# Nanobody recognition of a MoaD/ThiS family protein: a design review

## The target and its site

The target is a MoaD/ThiS family protein, or possibly one domain of it. This family is best known for small sulfur carriers with a ubiquitin-like fold.

Target sequence: MPIHVKLFGDLRKKVDETISGTASLRLNVDDPEIERISDFLKKFNIGENEVYHIFVNTRYAGLTKKVKDGDKVSLFPANMSVLYKWYFKREENE

The binder is a nanobody of 113 residues, numbered sequentially along the chain shown.

Starting nanobody: QVQLQESGGGLVQPGGSLRLSCAASGTGSNLYNAGWYRQAPGKERELVASIRDPYYTIYAESVEGRFTISRDNVKNTLYLQMNSLKPEDTAMYYCRDMDTDSWGQGTQVTVSS

Structure prediction before any mutation:
Amino acid sequence: MPIHVKLFGDLRKKVDETISGTASLRLNVDDPEIERISDFLKKFNIGENEVYHIFVNTRYAGLTKKVKDGDKVSLFPANMSVLYKWYFKREENE
Amino acid sequence: QVQLQESGGGLVQPGGSLRLSCAASGTGSNLYNAGWYRQAPGKERELVASIRDPYYTIYAESVEGRFTISRDNVKNTLYLQMNSLKPEDTAMYYCRDMDTDSWGQGTQVTVSS
């Protein structure tokens, strides 16, 4: 069962340079070399400073968070609003 | 020279299904990194789905759960199974081999009652 990754904003262009619009991009990742969030970033040449928010299964996470099959990962770019941080933090604390 | 030939488009009612095929021929095309794009009148061409080596399948949010991309390495053919079609899926659909940056000429999909 793969890891499910959503990419938002300009992070989507790391997968497909032709992408446009605002909707997220959904990836199914079945790569055994992806053990942590940072491994995924390296695979797609995403700089650590290009990712501002990381969520795994709706919980805020860091670059070293281990991931496993079935996990749902969301990656938000540095140029998105601070309000995303507040929205997810409130939900997490409930 | 790489040549990509799409087929399987047509007119279908909402809720219906279609299966698009993209047959690759010529030197260098193996469709390992390949995808489907679409363009509706007055809109930009957008990614629908793609395969990146054997480990990654990618879908636009609008088609996730309804469309499935696959590849037959023996036939050197890329497929797009489209289920639960909606009027907003109406577009010209193009196959792309990303390694050679080659495009097919497109196949029209029209979803209308």
């Amino acid at each position: 069962m793969p890891i499910h990754v959503k990419l938002f904003g300009d992070l989507r262009k790391k997968v497909d340079e032709t992408i446009s619009g605002t909707a997220s991009l959904r990836l199914n990742v079945d790569d055994p070399e992806i053990e942590r969030i940072s491994d995924f970033l390296k695979k797609f040449n995403i700089g650590e400073n290009e990712v501002y928010h990381i969520f795994v299964n709706t919980r805020y996470a860091g670059l070293t968070k281990k991931v496993k099959d079935g996990d749902k990962v969301s990656l938000f770019p540095a140029n998105m609003s601070v309000l995303y941080k507040w929205y997810f933090k409130r939900e997490e604390n409930e | 020279q790489v040549q990509l030939q799409e087929s399987g488009g047509g007119l279908v009612q909402p809720g219906g299904s279609l299966r698009l095929s993209c047959a690759a021929s010529g030197t260098g095309s193996n469709l390992y990194n390949a995808g489907w794009y679409r363009q509706a009148p007055g809109k930009e061409r957008e990614l629908v789905a793609s395969i990146r080596d054997p480990y990654y399948t990618i879908y636009a949010e609008s088609v996730e759960g309804r469309f499935t991309i696959s590849r037959d390495n023996v036939k050197n053919t890329l497929y797009l199974q489209m289920n639960s079609l909606k009027p907003e899926d109406t577009a010209m659909y193009y196959c792309r081999d990303m390694d050679t940056d080659s495009w097919g000429q497109g196949t029209q999909v029209t979803v209308s009652s």

The structures and the outcomes below are all computed; none has been measured in an experiment.

The site centers on a target strand, L25 to V29. One end is flanked by the acidic D16 and E17, the other by the loop D30 to P32, with K43 and F44 alongside. The nanobody's CDR2 runs along this strand. Its Y55, T57 and Y59 pair backbone to backbone with the target's D30, N28 and R26. Between them, the side chain of I58 rests on V15, L25 and L27, while Y56 covers V29, D31, K43 and F44. In the framework, E61 and E64 form salt bridges with the target's R26, and Y37 and L47 meet D16. From CDR3, R96 pairs with E17.

Each design below is compared with the reference, meaning the best design so far. At the outset that is the starting nanobody.

## CDR2 along the strand

The first design carries I58W. In the reference, I58 lies against the target's V15, L25 and L27, a greasy patch. Here's the takeaway for I58W: predicted binding deteriorates severely, and the reference stays. W58 has no confidently modelled position. Tryptophan is much larger than isoleucine, so it may simply not fit here.

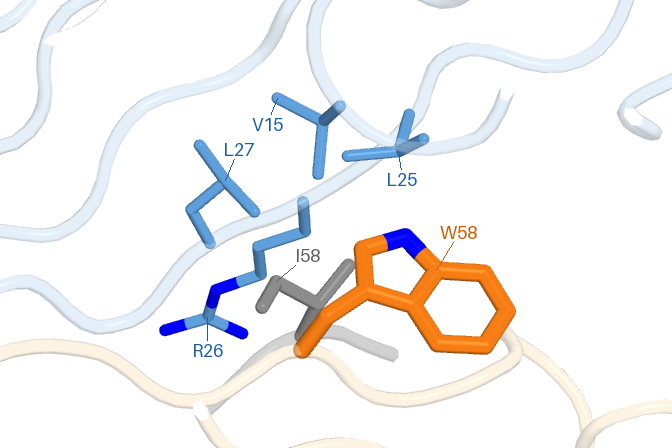
Close-up of I58W with the old side chain in gray, the new one in orange and the target's V15, L25, R26 and L27 in blue. Dashes in these pictures mark polar contacts in a single prediction; the description keeps to bonds found in a majority of the models.

The next design pairs R52I with P54D, both in CDR2. The R52 side chain hydrogen-bonds to the backbone of the target's V15, while P54 has no steady contact with the target. Once R52I and P54D are introduced together, the binder becomes a far weaker one by prediction, and the reference is kept. Neither new residue is placed with confidence, so the contacts offer no explanation, and the pair cannot be split into separate effects.

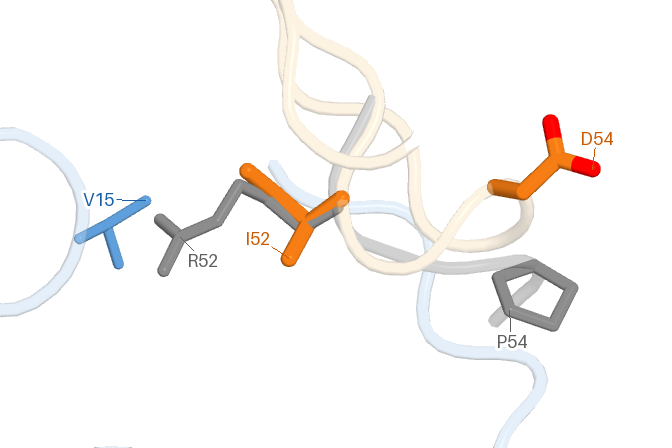
Close-up of R52I and P54D, laid onto the earlier design's pose, with the target's V15.

T57E changes a residue that bonds to the target's N28 twice, through its backbone and through its side chain. With T57E in place, binding to the target is predicted to be stronger than for the reference, so E57 is carried forward. The backbone pairing with N28 remains and the side-chain bond goes. Elsewhere, the binder's E44 gains a hydrogen bond to the target's S20. A longer polar side chain may suit this position, but E57 itself shows no side-chain contact that would prove it.

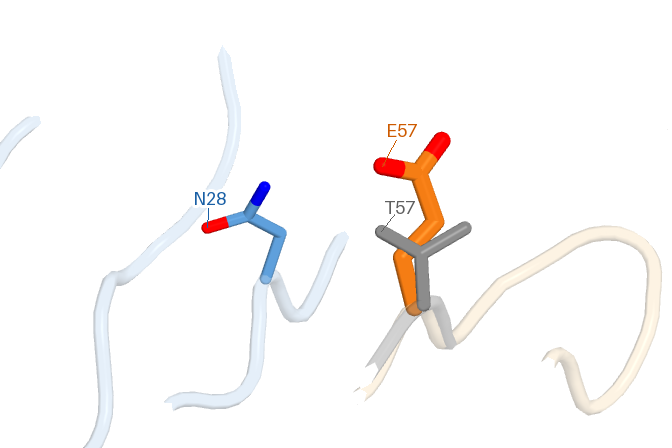
Close-up of T57E with the target's N28.

I58L returns to the residue over V15, L25 and L27, exchanging one aliphatic side chain for another of equal size. Here's the takeaway for I58L: predicted binding deteriorates severely, and I58 stays. L58 still touches the same three target residues, but the salt bridge between the binder's R96 and the target's E17 disappears. Isoleucine branches right beside the backbone and leucine one carbon further out, so shape, rather than greasiness, may be what matters.

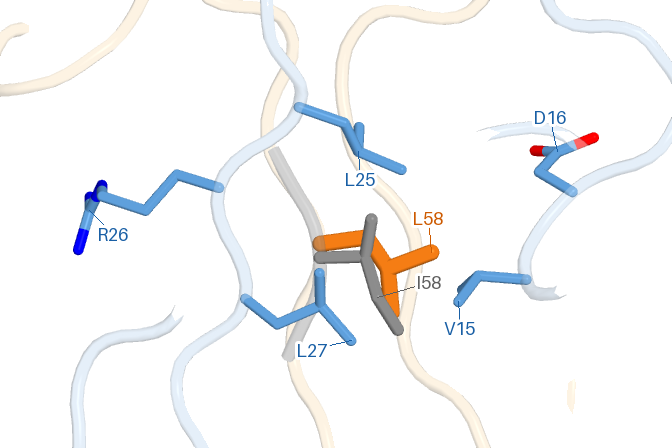
Close-up of I58L with the target's V15, D16, L25, R26 and L27.

I58V trims the same side chain by one carbon while keeping the branch beside the backbone. Once I58V is introduced, the binder becomes neither tighter nor weaker to any clear degree, by prediction, and the reference is unchanged. V58 keeps the contacts with V15, L25 and L27, though the bond between E44 and the target's S20 is lost. The retained branching probably lets valine stand in for isoleucine.

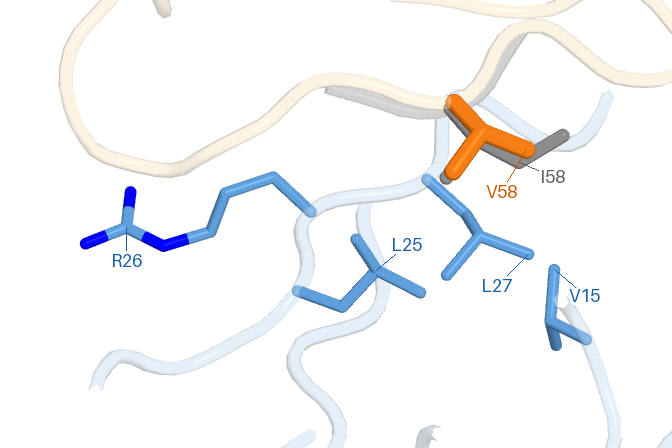
Close-up of I58V with the target's V15, L25, R26 and L27.

Y59L replaces an aromatic residue whose listed contact with the target is a backbone pairing with R26. With Y59L in place, binding to the target is predicted to be weaker than for the reference, which is retained. L59 keeps the backbone pairing, but the salt bridge from R96 to the target's E17 is gone. Losing the tyrosine ring may disturb the binder's own packing, although the contacts do not show this directly.

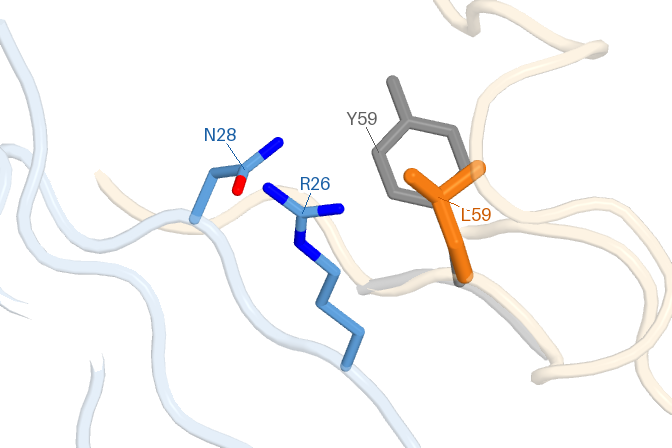
Close-up of Y59L with the target's R26 and N28.

## The D30 loop and the N28 position

Y55F removes only a hydroxyl group. Y55 pairs through its backbone with the target's D30 and lies against D30, D31 and P32. Here's the takeaway for Y55F: predicted binding holds roughly steady, and the reference stays. F55 keeps all of those contacts, while the bond between E44 and the target's S20 drops out. The ring seems to do the work here, since the hydroxyl had no listed bond to the target.

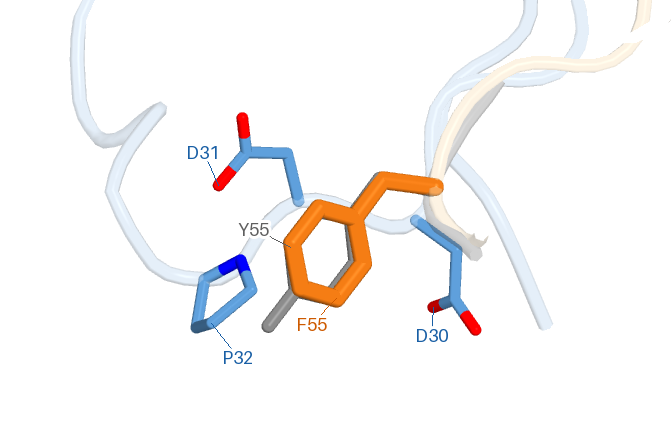
Close-up of Y55F with the target's D30, D31 and P32.

E57D keeps the negative charge at position 57 but shortens the side chain by one carbon. In the reference, E57 pairs with the target's N28 through its backbone. Once E57D is introduced, the binder becomes a far weaker one by prediction, and E57 is kept. D57 holds the backbone pairing and even adds a side-chain bond to N28. Around it, though, Y55 no longer packs against D30, Y56 loses its hydrogen bond to D31, and E44 loses S20. The shorter side chain may let the loop settle differently, at the expense of its neighbors.

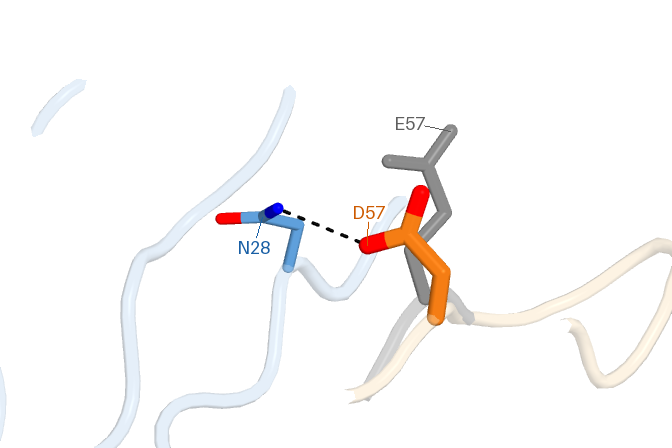
Close-up of E57D with the target's N28.

E57K exchanges the acid for a long, positively charged side chain at the same place, beside N28. With E57K in place, binding to the target is predicted to be far weaker than for the reference, which is unchanged. K57 has no confidently modelled position, so the contacts cannot say why.

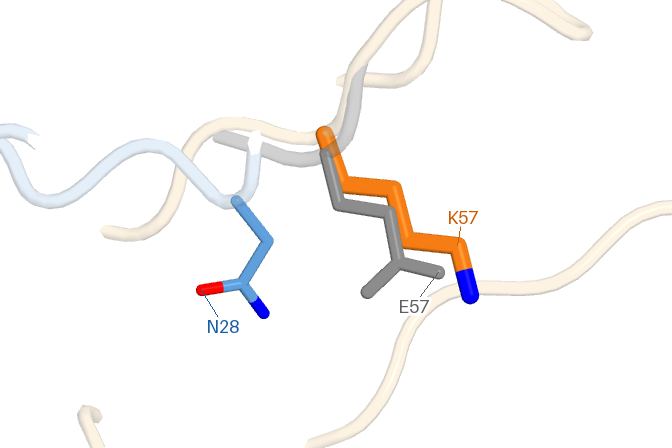
Close-up of E57K, laid onto the earlier design's pose, with the target's N28.

E57R also reverses the charge beside N28, this time with arginine. Here's the takeaway for E57R: predicted binding holds about steady, and E57 remains in the reference. R57 keeps the backbone pairing with N28. The binder's R96 gains a salt bridge with the target's D16, while L47 loses its packing on I19 and E61 its packing on A23. A positive charge is evidently tolerated here in the model, so charge alone cannot account for the lysine result.

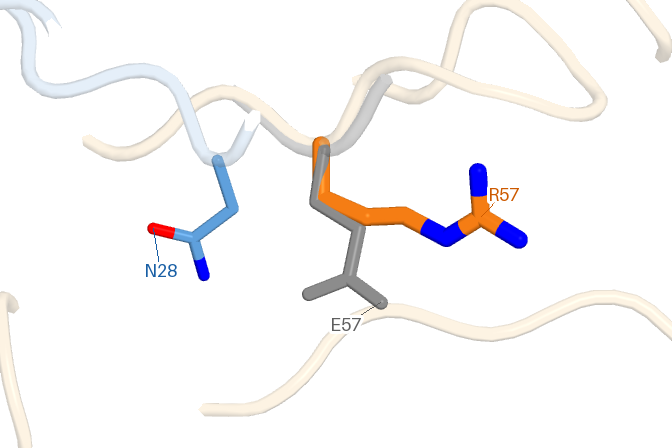
Close-up of E57R with the target's N28.

## The outer turns of CDR1 and CDR2

S29A in CDR1 and P54E in CDR2 come together in one design. Neither S29 nor P54 has a steady contact with the target. Once S29A and P54E are introduced, the binder becomes a tighter one by prediction, and both are carried forward. A29 and E54 still do not touch the target steadily, and the bond from E44 to the target's S20 is lost. The contacts do not explain the gain, and nothing here shows which of the two substitutions brings it.

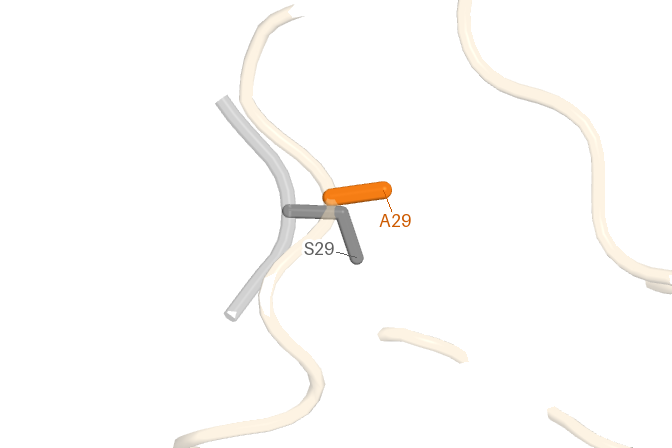
Close-up of S29A, with no target residue close enough to be drawn.

## Back to the middle of the strand

E57Q removes the charge at position 57 while keeping the length of the side chain. E57 still pairs with the target's N28 through its backbone. With E57Q in place, binding to the target is predicted to be about the same as for the reference, which stays. Q57 makes the same backbone pairing. A negative charge therefore does not seem essential here.

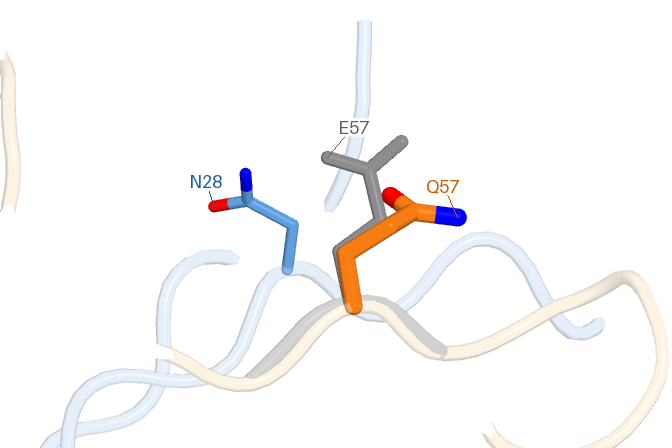
Close-up of E57Q with the target's N28.

I58M puts a flexible, unbranched side chain where I58 meets V15, L25 and L27. Here's the takeaway for I58M: predicted binding deteriorates severely, and I58 is kept. M58 still reaches V15 and L27 but not L25. Nearby, R52 gives up its bond to the backbone of the target's V15 and packs against F44 instead. Without a branch beside the backbone, methionine probably fills this patch less well.

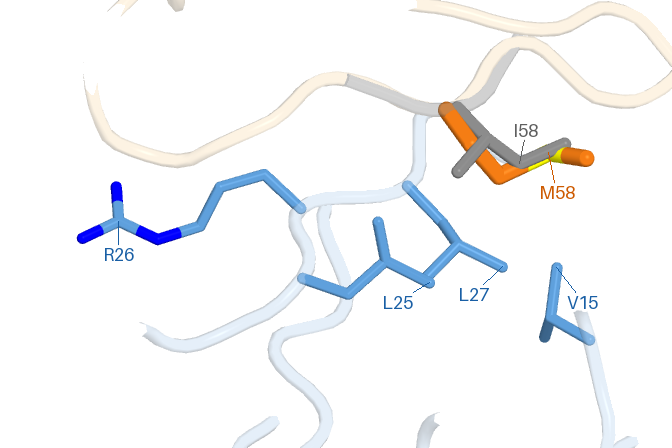
Close-up of I58M with the target's V15, L25, R26 and L27.

Y56D replaces the tyrosine that covers the target's V29, D31, K43 and F44 and hydrogen-bonds to D31. Once Y56D is introduced, the binder becomes a far weaker one by prediction, and the reference keeps Y56. D56 has no confident position in the model. A small, charged side chain cannot replace the broad surface of tyrosine's ring, which is the likely reason.

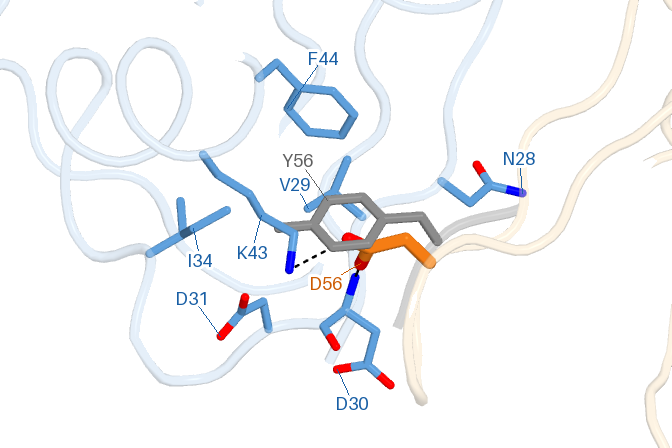
Close-up of Y56D with the target's N28, V29, D30, D31, I34, K43 and F44.

## CDR3 beside the acidic patch

M98K changes a CDR3 residue that makes only marginal contact with the target's D16. With M98K in place, binding to the target is predicted to be stronger than for the reference, and K98 is carried forward. K98 forms a salt bridge with D16 and a hydrogen bond to the backbone of V15. R52 shifts its own bond from V15 to the backbone of the target's K43 and packs on F44, while the binder's D53 loses its salt bridge with K43. A positive charge facing an acidic residue is the likely source of the gain.

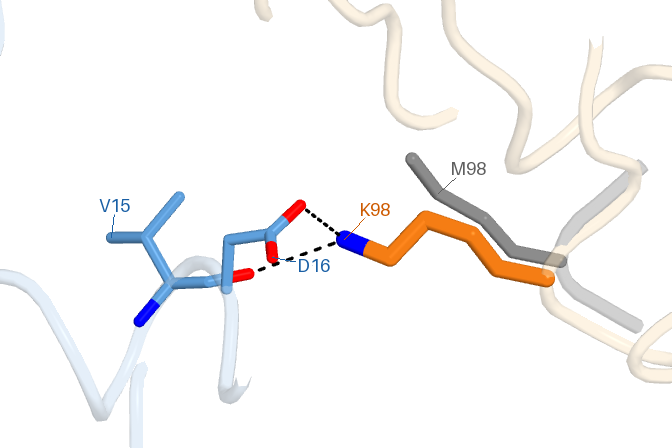
Close-up of M98K with the target's V15 and D16.

## CDR2 between the greasy patch and F44

D53S and I58K are made together. In the current reference, D53 has no steady contact with the target, while I58 still covers V15, L25 and L27. Here's the takeaway for D53S with I58K: predicted binding deteriorates severely, and neither is kept. Neither new residue is confidently placed. Putting a charge on a greasy patch is a plausible cause, but the design does not separate the two substitutions.

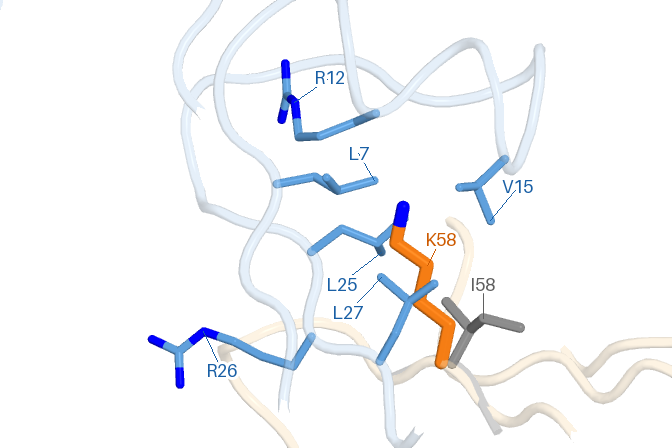
Close-up of I58K, laid onto the earlier design's pose, with the target's L7, R12, V15, L25, R26 and L27.

Y56H swaps tyrosine for a smaller, more polar aromatic residue at the position facing V29, D31, K43 and F44. Once Y56H is introduced, the binder becomes a far weaker one by prediction, and Y56 stays. H56 is modelled with the same packing and the same hydrogen bond to D31, so the listed contacts do not explain the size of the drop. The smaller ring may cover the surface less completely.

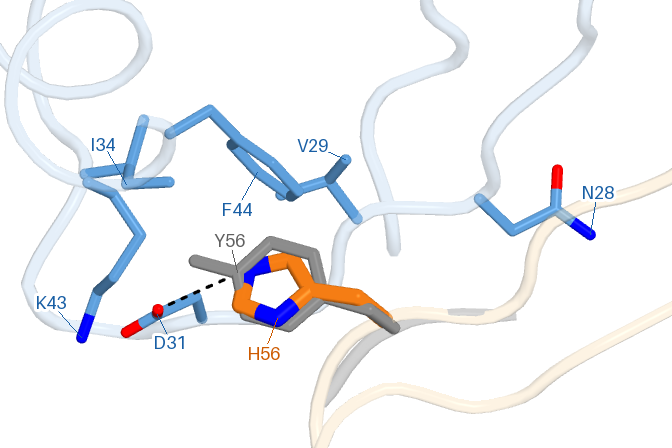
Close-up of Y56H with the target's N28, V29, D31, I34, K43 and F44.

R52I and E57R are combined in one design. R52 now hydrogen-bonds to the backbone of the target's K43 and packs on F44, and E57 pairs with N28 through its backbone. With R52I and E57R in place, binding to the target is predicted to be about the same as for the reference, which is unchanged. I52 still packs on F44 but loses the bond to K43, R57 keeps the pairing with N28, and D53 regains its salt bridge with K43. That salt bridge may offset the lost bond, though the separate effects remain unknown.

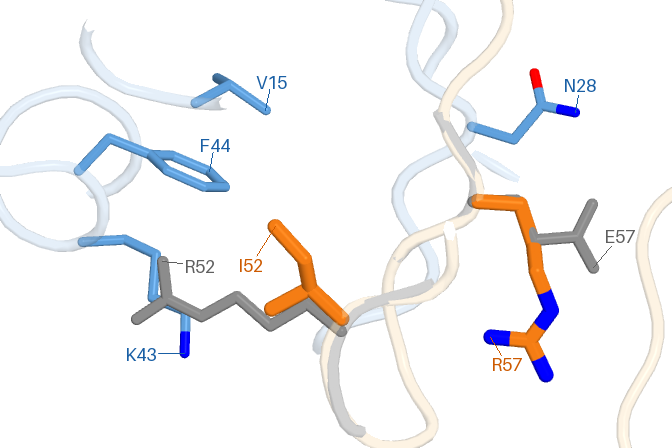
Close-up of R52I and E57R with the target's V15, N28, K43 and F44.

Y56E places a longer acid where Y56 packs on V29, D31, K43 and F44 and bonds to D31. Here's the takeaway for Y56E: predicted binding deteriorates severely, and the reference keeps its tyrosine. E56 has no confident position. As the aromatic ring is gone, lost coverage of this surface is again the likely reason.

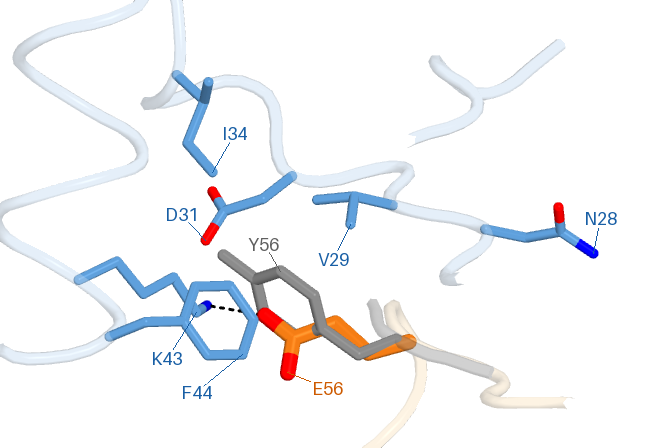
Close-up of Y56E with the target's N28, V29, D31, I34, K43 and F44.

## The best design and what this target wants

The best design carries S29A, P54E, T57E and M98K, and is predicted to bind far more strongly than the starting nanobody.

Best design: QVQLQESGGGLVQPGGSLRLSCAASGTGANLYNAGWYRQAPGKERELVASIRDEYYEIYAESVEGRFTISRDNVKNTLYLQMNSLKPEDTAMYYCRDKDTDSWGQGTQVTVSS

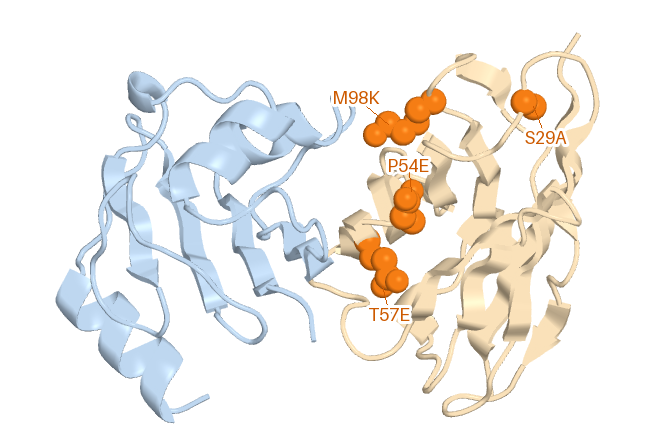
The whole complex, with the target in pale blue, the binder in pale orange and the side chains that differ from the start as orange spheres.

The predictions favor a CDR2 that lies along the target's strand, with two side chains chosen carefully. Position 58, over V15, L25 and L27, wants a compact aliphatic side chain branched beside the backbone: isoleucine or valine. Leucine, methionine and tryptophan all fare far worse, as does lysine, although that was tried only alongside D53S. Position 56, against V29, D31, K43 and F44, wants tyrosine; histidine, aspartate and glutamate are all predicted to be far weaker.

Position 55 needs an aromatic ring against D30, D31 and P32, and tyrosine and phenylalanine serve about equally. Position 59 favors tyrosine over leucine, for reasons the contacts leave open.

Position 57 favors glutamate over threonine, with glutamine and arginine about as good as glutamate. Aspartate and lysine are best avoided, so neither charge nor length gives a complete rule.

In CDR3, a lysine at position 98 suits the acidic D16. R96 is also well placed to pair with the target's acids, though it was never varied. The same caution applies to the framework residues E61 and E64, which hold R26 in the model and are sensible to keep.

Some doubts remain. S29A and P54E help as a pair, with no visible contact to explain it. R52I is far worse alongside P54D, yet about even alongside E57R in a later reference, so the value of R52 seems to depend on its surroundings. Testing these substitutions singly would settle more than adding new ones.